# Substitutions in a minibinder against a Hoylesella saccharolytica DUF4945 protein

Target, a DUF4945 domain-containing protein: MLLFTASGCYDRDIIDGKEFNHSLPKIENLTCTMRQDTAVLAWNIPTTIPADIRRPIEIKVQVVENDIYRQILTAPEAKSTLKFKTDATKKYRFIVKLFGHIKPQNRLTGESDRIYSEGVIVAQP

Starting binder, 91 residues: VNVEGLKPIAIYAKNDEQTVEFLAFLIQNPTEPKVSRLILDGKPKYVRVYVEGDYIYAILESEKGRREKYIFRKNAPVDARKILEALKRLQ

This is the structural model for those sequences.
Amino acid sequence: MLLFTASGCYDRDIIDGKEFNHSLPKIENLTCTMRQDTAVLAWNIPTTIPADIRRPIEIKVQVVENDIYRQILTAPEAKSTLKFKTDATKKYRFIVKLFGHIKPQNRLTGESDRIYSEGVIVAQP
Amino acid sequence: VNVEGLKPIAIYAKNDEQTVEFLAFLIQNPTEPKVSRLILDGKPKYVRVYVEGDYIYAILESEKGRREKYIFRKNAPVDARKILEALKRLQ
Repeated sequence: MLLFTASGCYDRDIIDGKEFNHSLPKIENLTCTMRQDTAVLAWNIPTTIPADIRRPIEIKVQVVENDIYRQILTAPEAKSTLKFKTDATKKYRFIVKLFGHIKPQNRLTGESDRIYSEGVIVAQP
Repeated sequence: VNVEGLKPIAIYAKNDEQTVEFLAFLIQNPTEPKVSRLILDGKPKYVRVYVEGDYIYAILESEKGRREKYIFRKNAPVDARKILEALKRLQ
């Protein structure tokens, strides 16, 4: 019944017993407007980026087309907008996360330093 | 959190590098509970992701329903290449 709830688990990327409290905040004021067939996303980066994150960070945009995860677009930290040419016959939404690299800490060799924020979702109007 | 009733959302990736990027984006700090479906070597595979407390749960599932569970601390980096390789091996 409750025999092997963790059976078959691989190595986990958990930092046990270590305080790992560096987090990227969510982007702010995310909007999507249309210019003809182009979706124009706009956002603000919060001022509360932890000092333990390397700068510049990036904005990652997951394009969801007709409920299919199609592609991830990247905008540099200095940009507050991104344009995506849509297909008029399809429906789009976008999941937007901040992305960065954790500055070096005493981590095990080979561990990832890549970190994503929680996402914000906006649908094409 | 009940991820068993969620409709799978397909991941359309051209290669392993893109698949790794999608998995990292999906698993780390997920926006909402999700079930994602991808095709690896002609076979459907599923990844169920949810957050409970300070932990992220990623449940890998084969076409035949075999499962493996990965547990990550919230906000910690996720090694998505290891997840892709685990999905490939899961029969």

The site lay mostly on target strands, where Y69, I72, I95 and Y116 offered nonpolar surface among polar K60, Q62 and K97. The binder covered it with its first helix and nearby loops, while its fourth strand ran near the target's N-terminus. All structures and changes in binding here were predicted, not measured.

## Round 1: E to L at position 21, F to D at 25, R to E at 67, A to R at 86

Binder E21 formed a salt bridge with target K60, and binder F25 nestled among target I72, I95, K97 and Y116. The other two positions made little or no contact. Introducing these substitutions sharply decreased predicted affinity.

No reliable pose emerged. Putting a charge in the phenyl ring's place was a plausible cause, though it was not tested alone.

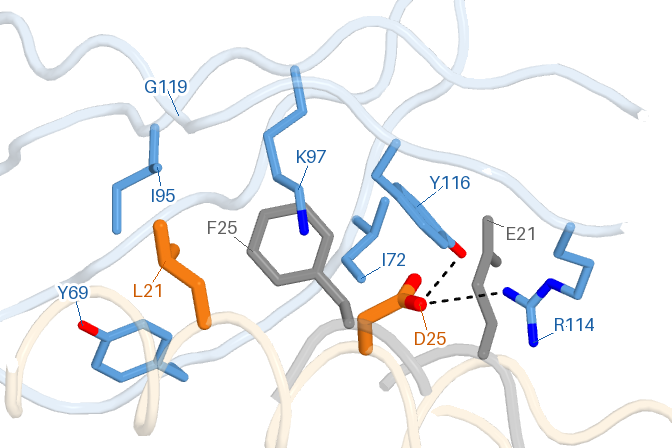
Binder F to D at 25 and E to L at 21 (old gray, new orange), with target I72, I95, K97 and Y116 (blue). Each close-up shows one of several predicted models, with close polar atoms joined by dashes; the text counts only contacts that most of the models share.

## Round 2: E to A at position 68, D to S at 79

Binder E68 and D79 only grazed target Y10 and G110, respectively. The substituted binder was a comparable predicted hit to the start, which stayed the current lead.

The pose shifted, with the alanine brushing target R12 and the serine holding no contact. Neither original side chain seemed to contribute much.

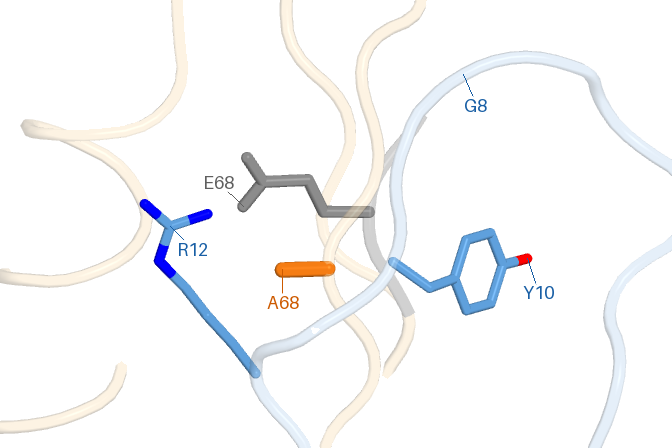
Binder E to A at 68, with target Y10 and R12.

## Round 3: A to P at position 10

Binder A10, in a loop, rested against target I68 and shared a backbone hydrogen bond with target Y69. The prediction flagged proline as probably tighter, and it became the current lead.

Both contacts persisted, while binder L26 gained packing with target Y69 and binder Q28 bonded to the target's Y116 backbone. Proline restricts backbone rotation, so it may have held the loop in its binding shape.

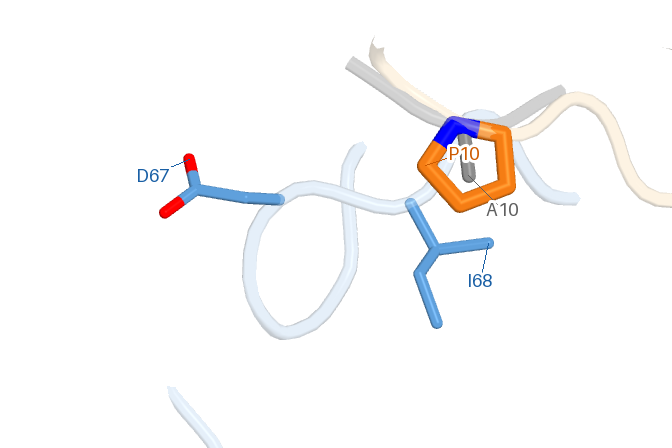
Binder A to P at 10, with target D67 and I68.

## Round 4: E to V at position 21, L to Q at 26

On the binder's first helix, E21 contacted target K60 and I72, and L26 leaned on target Y69. With these substitutions, computed binding came out stronger, and both were carried forward.

Valine kept the I72 contact without the salt bridge. Glutamine stayed against Y69 and added a hydrogen bond to target Q62, which perhaps outweighed that loss, although either substitution could have been responsible.

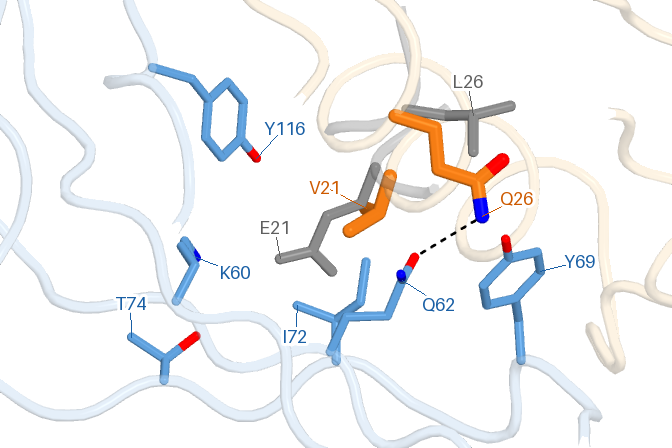
Binder E to V at 21 and L to Q at 26, with target K60, Q62, Y69 and I72.

## Round 5: N to T at position 29, I to V at 71

Binder N29 hydrogen-bonded to target K97 and Y116, and binder I71 paired backbones with target I14. In this variant, the modelled interaction was weakened, so neither substitution was kept.

Threonine retained those bonds and added one to target S117, while valine paired with target I15 instead. Binder V21 lost target I72 and binder F22 lost target Q71, suggesting a less well seated helix.

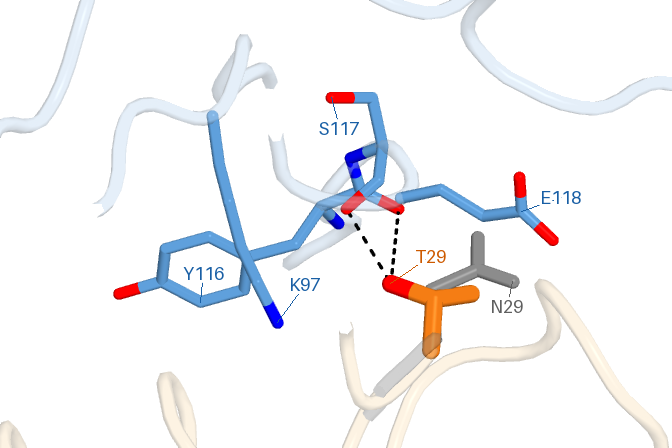
Binder N to T at 29, with target K97, Y116 and S117.

## Round 6: V to A at position 21, F to R at 22

Binder V21 touched target I72, and binder F22 spread across target Q62 and Y69 through I72. Introducing the pair greatly decreased predicted affinity, and the current lead stood.

Alanine scarcely reached the target. Arginine bonded to the target's R70 backbone but no longer covered Q62 or Y69, and binder Q26 lost its hydrogen bond. Poorer packing and a positive charge near target K60 and R70 may both have hurt.

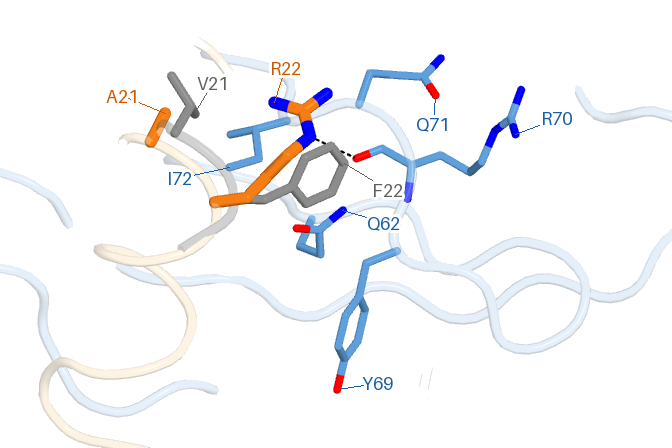
Binder F to R at 22 and V to A at 21, with target Q62, Y69, R70 and I72.

## Round 7: I to L at position 9, V to E at 21, F to H at 22, N to G at 75

Binder I9 lay against target I68 and Y69, binder V21 and F22 shared target I72, and binder N75 touched target S23. The resulting binder was a stronger predicted hit and became the current lead.

Glutamate restored the salt bridge to target K60. Histidine kept much of the ring packing and hydrogen-bonded to target Q62, which binder Q26 released. Leucine met target D67 and Y69, and glycine made little contact. Combining packing with polar partners probably suited this mixed surface, but no single substitution could be credited.

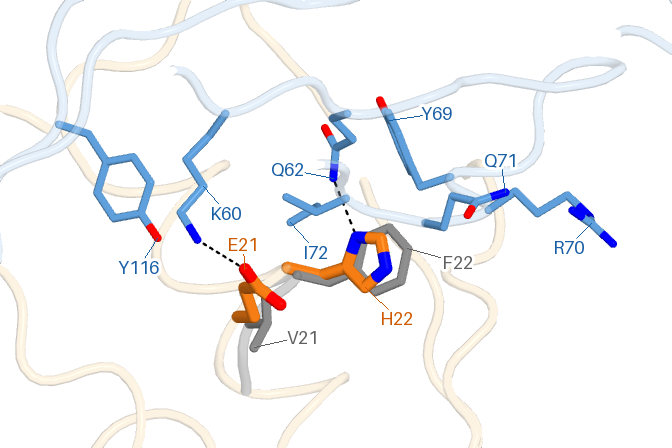
Binder F to H at 22 and V to E at 21, with target K60, Q62, Y69 and I72.

## Round 8: Q to Y at position 28

Binder Q28 lay on target I115 and Y116, its backbone bonded to target K97. Tyrosine was flagged as probably indistinguishable in predicted binding and was not adopted.

It made the same contacts, so the ring apparently offered nothing extra.

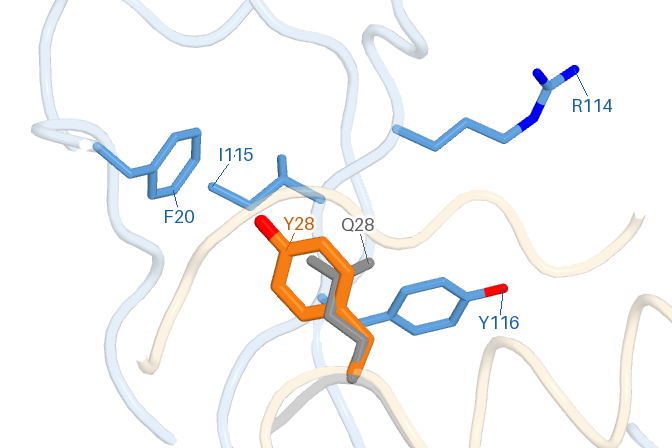
Binder Q to Y at 28, with target I115 and Y116.

## Round 9: G to I at position 75

Binder G75, in a loop, skimmed target F20 and I115. With isoleucine, computed binding came out about equal, and glycine stayed.

The new side chain reached target N21, while binder E32 lost target I121, possibly an even trade.

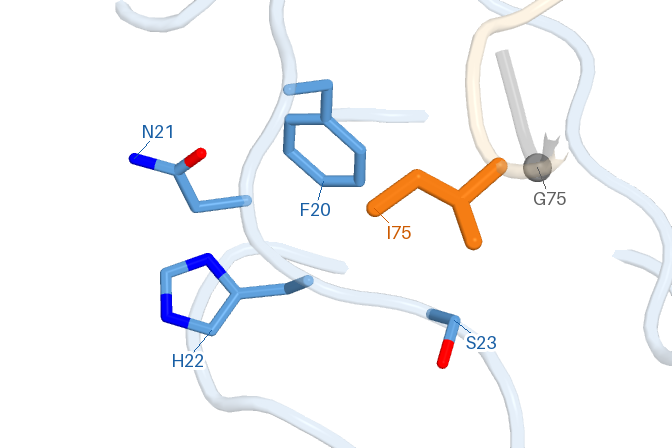
Binder G to I at 75, with target F20 and N21.

## Round 10: I to M at position 11

Binder I11 sat against target Y69. In the methionine variant, the predicted interaction was preserved, leaving the current lead in place.

Methionine only brushed Y69, and binder R73 gained a salt bridge with target E19. Close packing from position 11 appeared dispensable.

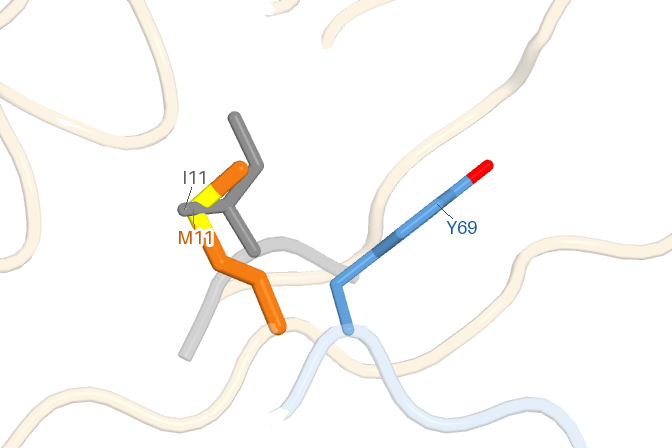
Binder I to M at 11, with target Y69.

## Round 11: L to A at position 9, F to A at 25, N to D at 29, K to R at 34

Binder L9 and K34 touched target Y69, binder F25 filled the site's center, and binder N29 bonded to target K97 and Y116. Introducing all four cut predicted affinity steeply, and they were dropped.

Binder A25 lost packing with target K60, I72, I95 and K97, and the aspartate lost asparagine's hydrogen bonds. Removing the central ring likely hurt, as might placing an acid near target E118.

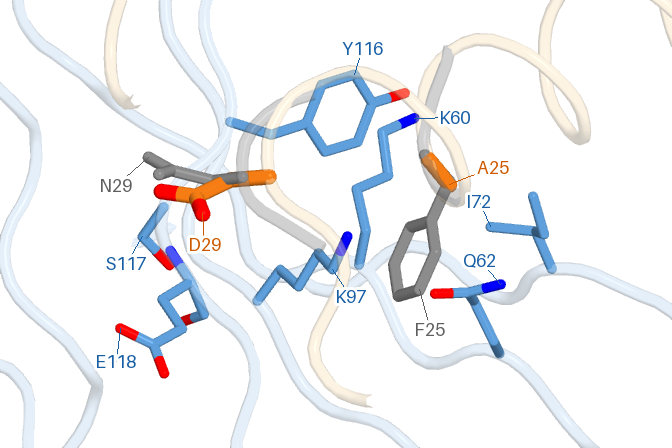
Binder F to A at 25 and N to D at 29, with target I72, K97, Y116 and E118.

## Round 12: I to V at position 71

Binder I71 held target I14 through a backbone hydrogen bond. The valine binder was a comparable predicted hit and was not retained.

The bond survived, as might be expected for two strand-favoring residues. This pointed toward threonine as the problem in round 5, though the background differed.

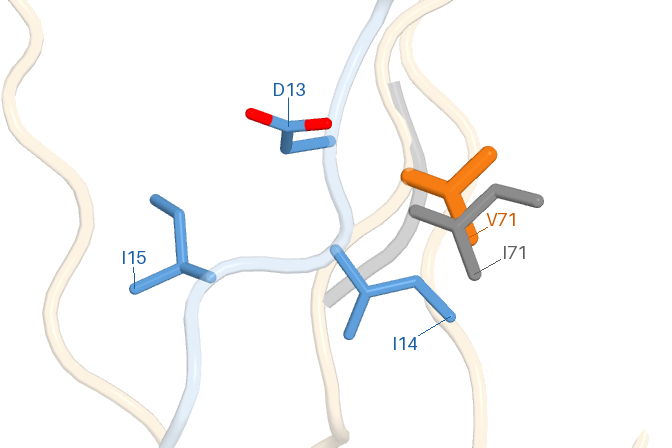
Binder I to V at 71, with target D13, I14 and I15.

## Round 13: Y to R at position 12, H to S at 22, P to Q at 30, P to M at 77

Binder Y12 rested on target R70, and binder H22 on target Y69, Q71 and I72. Binder P30 grazed target K97, while binder P77 met target F20, I102 and S112. The prediction flagged this set as probably much looser, and it was discarded.

The pose shifted. Serine kept the bond to target Q62 but lost the ring's packing, arginine sat near like-charged target R70, and methionine left F20 and I102 for target R114. Glutamine held no contact. Several losses may have added up.

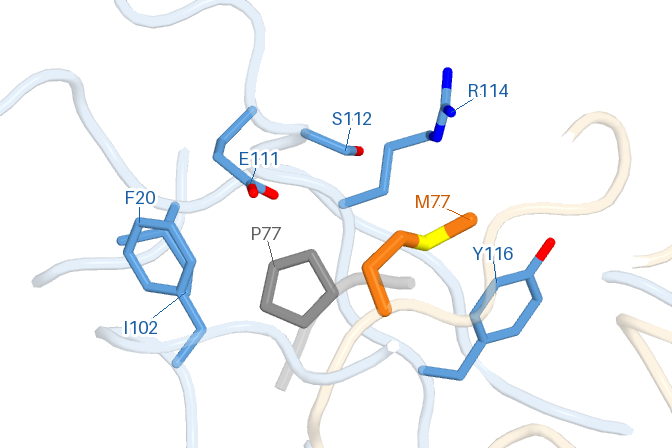
Binder P to M at 77, with target F20, I102, S112 and R114.

## Round 14: H to M at position 22, E to D at 32, R to Q at 66, K to A at 74

Binder H22 bonded to target Q62 and binder E32 touched target I121, while the other two were largely free. With these substitutions, computed binding came out far weaker, and none was kept.

Methionine packed without the Q62 bond, and aspartate formed a salt bridge with target R93. The pose moved, separating binder A24 from target Y116. Since phenylalanine had also lacked the Q62 bond, the rearrangement may have mattered more.

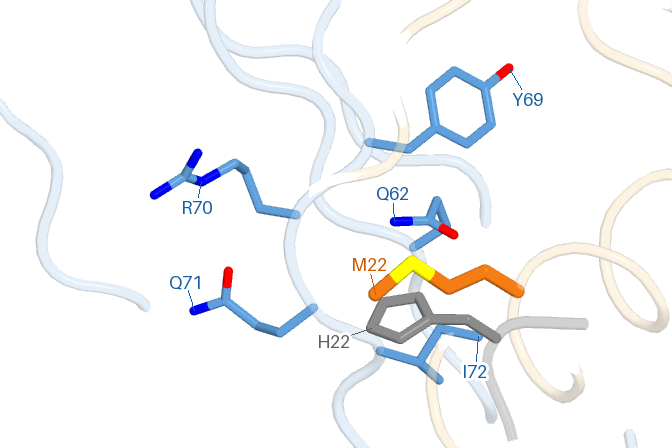
Binder H to M at 22, with target Q62, Y69 and I72.

## Round 15: N to Y at position 29

Binder N29 bonded to target K97 and Y116 and lay along S117 and E118. In the tyrosine variant, the modelled interaction was preserved, and asparagine stayed.

Of those contacts, only the Y116 bond disappeared, suggesting it was not essential.

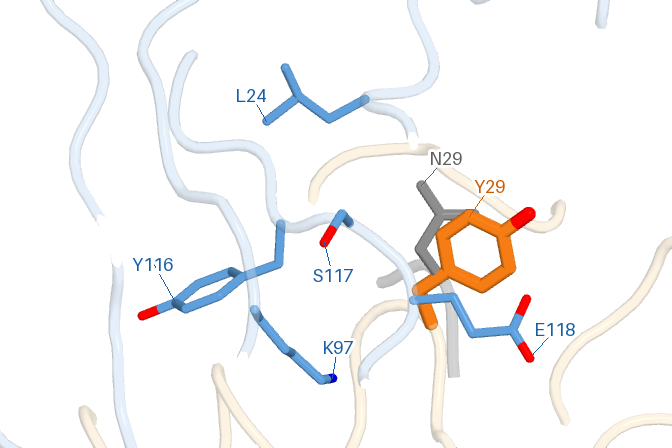
Binder N to Y at 29, with target K97, Y116, S117 and E118.

## Round 16: Y to K at position 12, H to Q at 22, E to A at 68, I to V at 71

Binder Y12, H22 and I71 hydrogen-bonded to target Y69, Q62 and I14, respectively, and binder E68 hardly touched. Introducing the set left predicted affinity essentially unchanged, so the current lead remained.

Lysine kept the backbone bond, valine paired with target D16, and alanine stayed peripheral. Glutamine retained both the Q62 bond and packing on target Q71 and I72, which may explain why it could replace histidine.

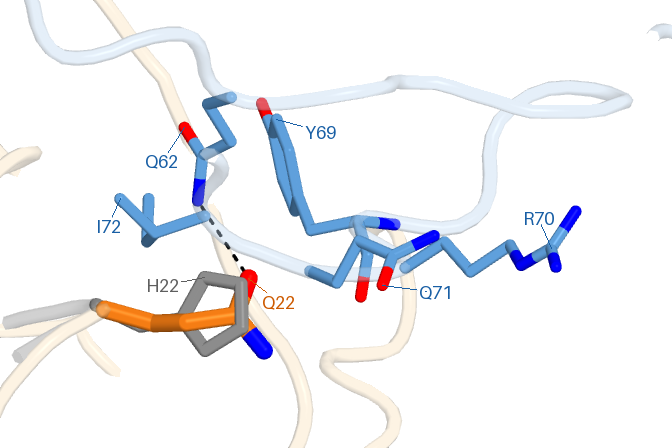
Binder H to Q at 22, with target Q62, Q71 and I72.

## Round 17: R to L at position 66, A to V at 76

Binder R66 had no stable contact, and binder A76 lay on target F20. This binder was a comparable predicted hit and was not carried forward.

Leucine grazed target Y10 and valine only brushed F20, so the added hydrophobic surface apparently found little to cover.

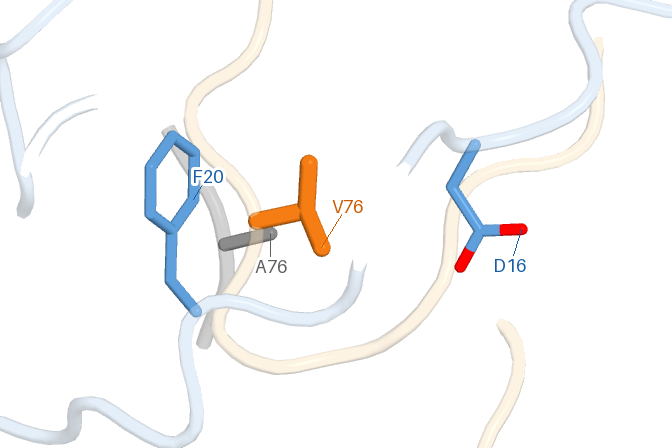
Binder A to V at 76, with target D16 and F20.

## What this target wants from a binder

The best design came from round 7, with predicted binding far better than the start. It carried I to L at position 9, A to P at 10, F to H at 22, L to Q at 26 and N to G at 75.

Final sequence: VNVEGLKPLPIYAKNDEQTVEHLAFQIQNPTEPKVSRLILDGKPKYVRVYVEGDYIYAILESEKGRREKYIFRKGAPVDARKILEALKRLQ

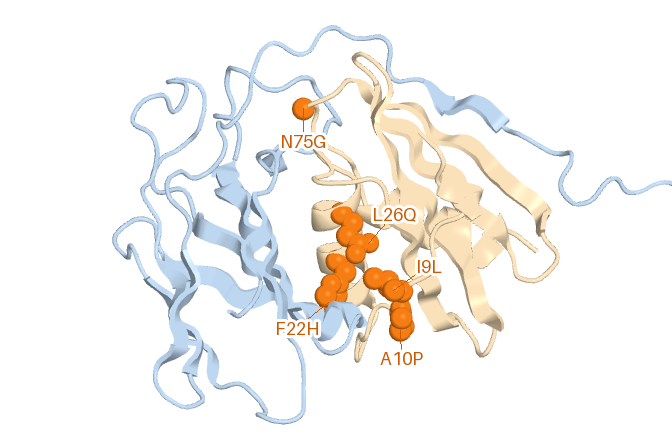
The final complex, with the target pale blue, the binder pale orange and side chains differing from the start as orange spheres.

The predictions favored an interface built on the binder's first helix: phenylalanine at 25, and a residue at 22, such as histidine or glutamine, that both packed and hydrogen-bonded to target Q62. Glutamate at 21 paired with target K60, though valine also served. They also favored proline at binder position 10, the only gain isolated to one substitution, and the best design kept backbone bonds from 10 and 12 to target Y69 and from 28 and 29 to target K97.

Binder positions 11, 28, 71 and 75 tolerated the single substitutions tried, and 29 accepted tyrosine. The predictions disfavored variants with alanine or aspartate at 25, arginine, serine or methionine at 22, and threonine or aspartate at 29, although each came with other substitutions.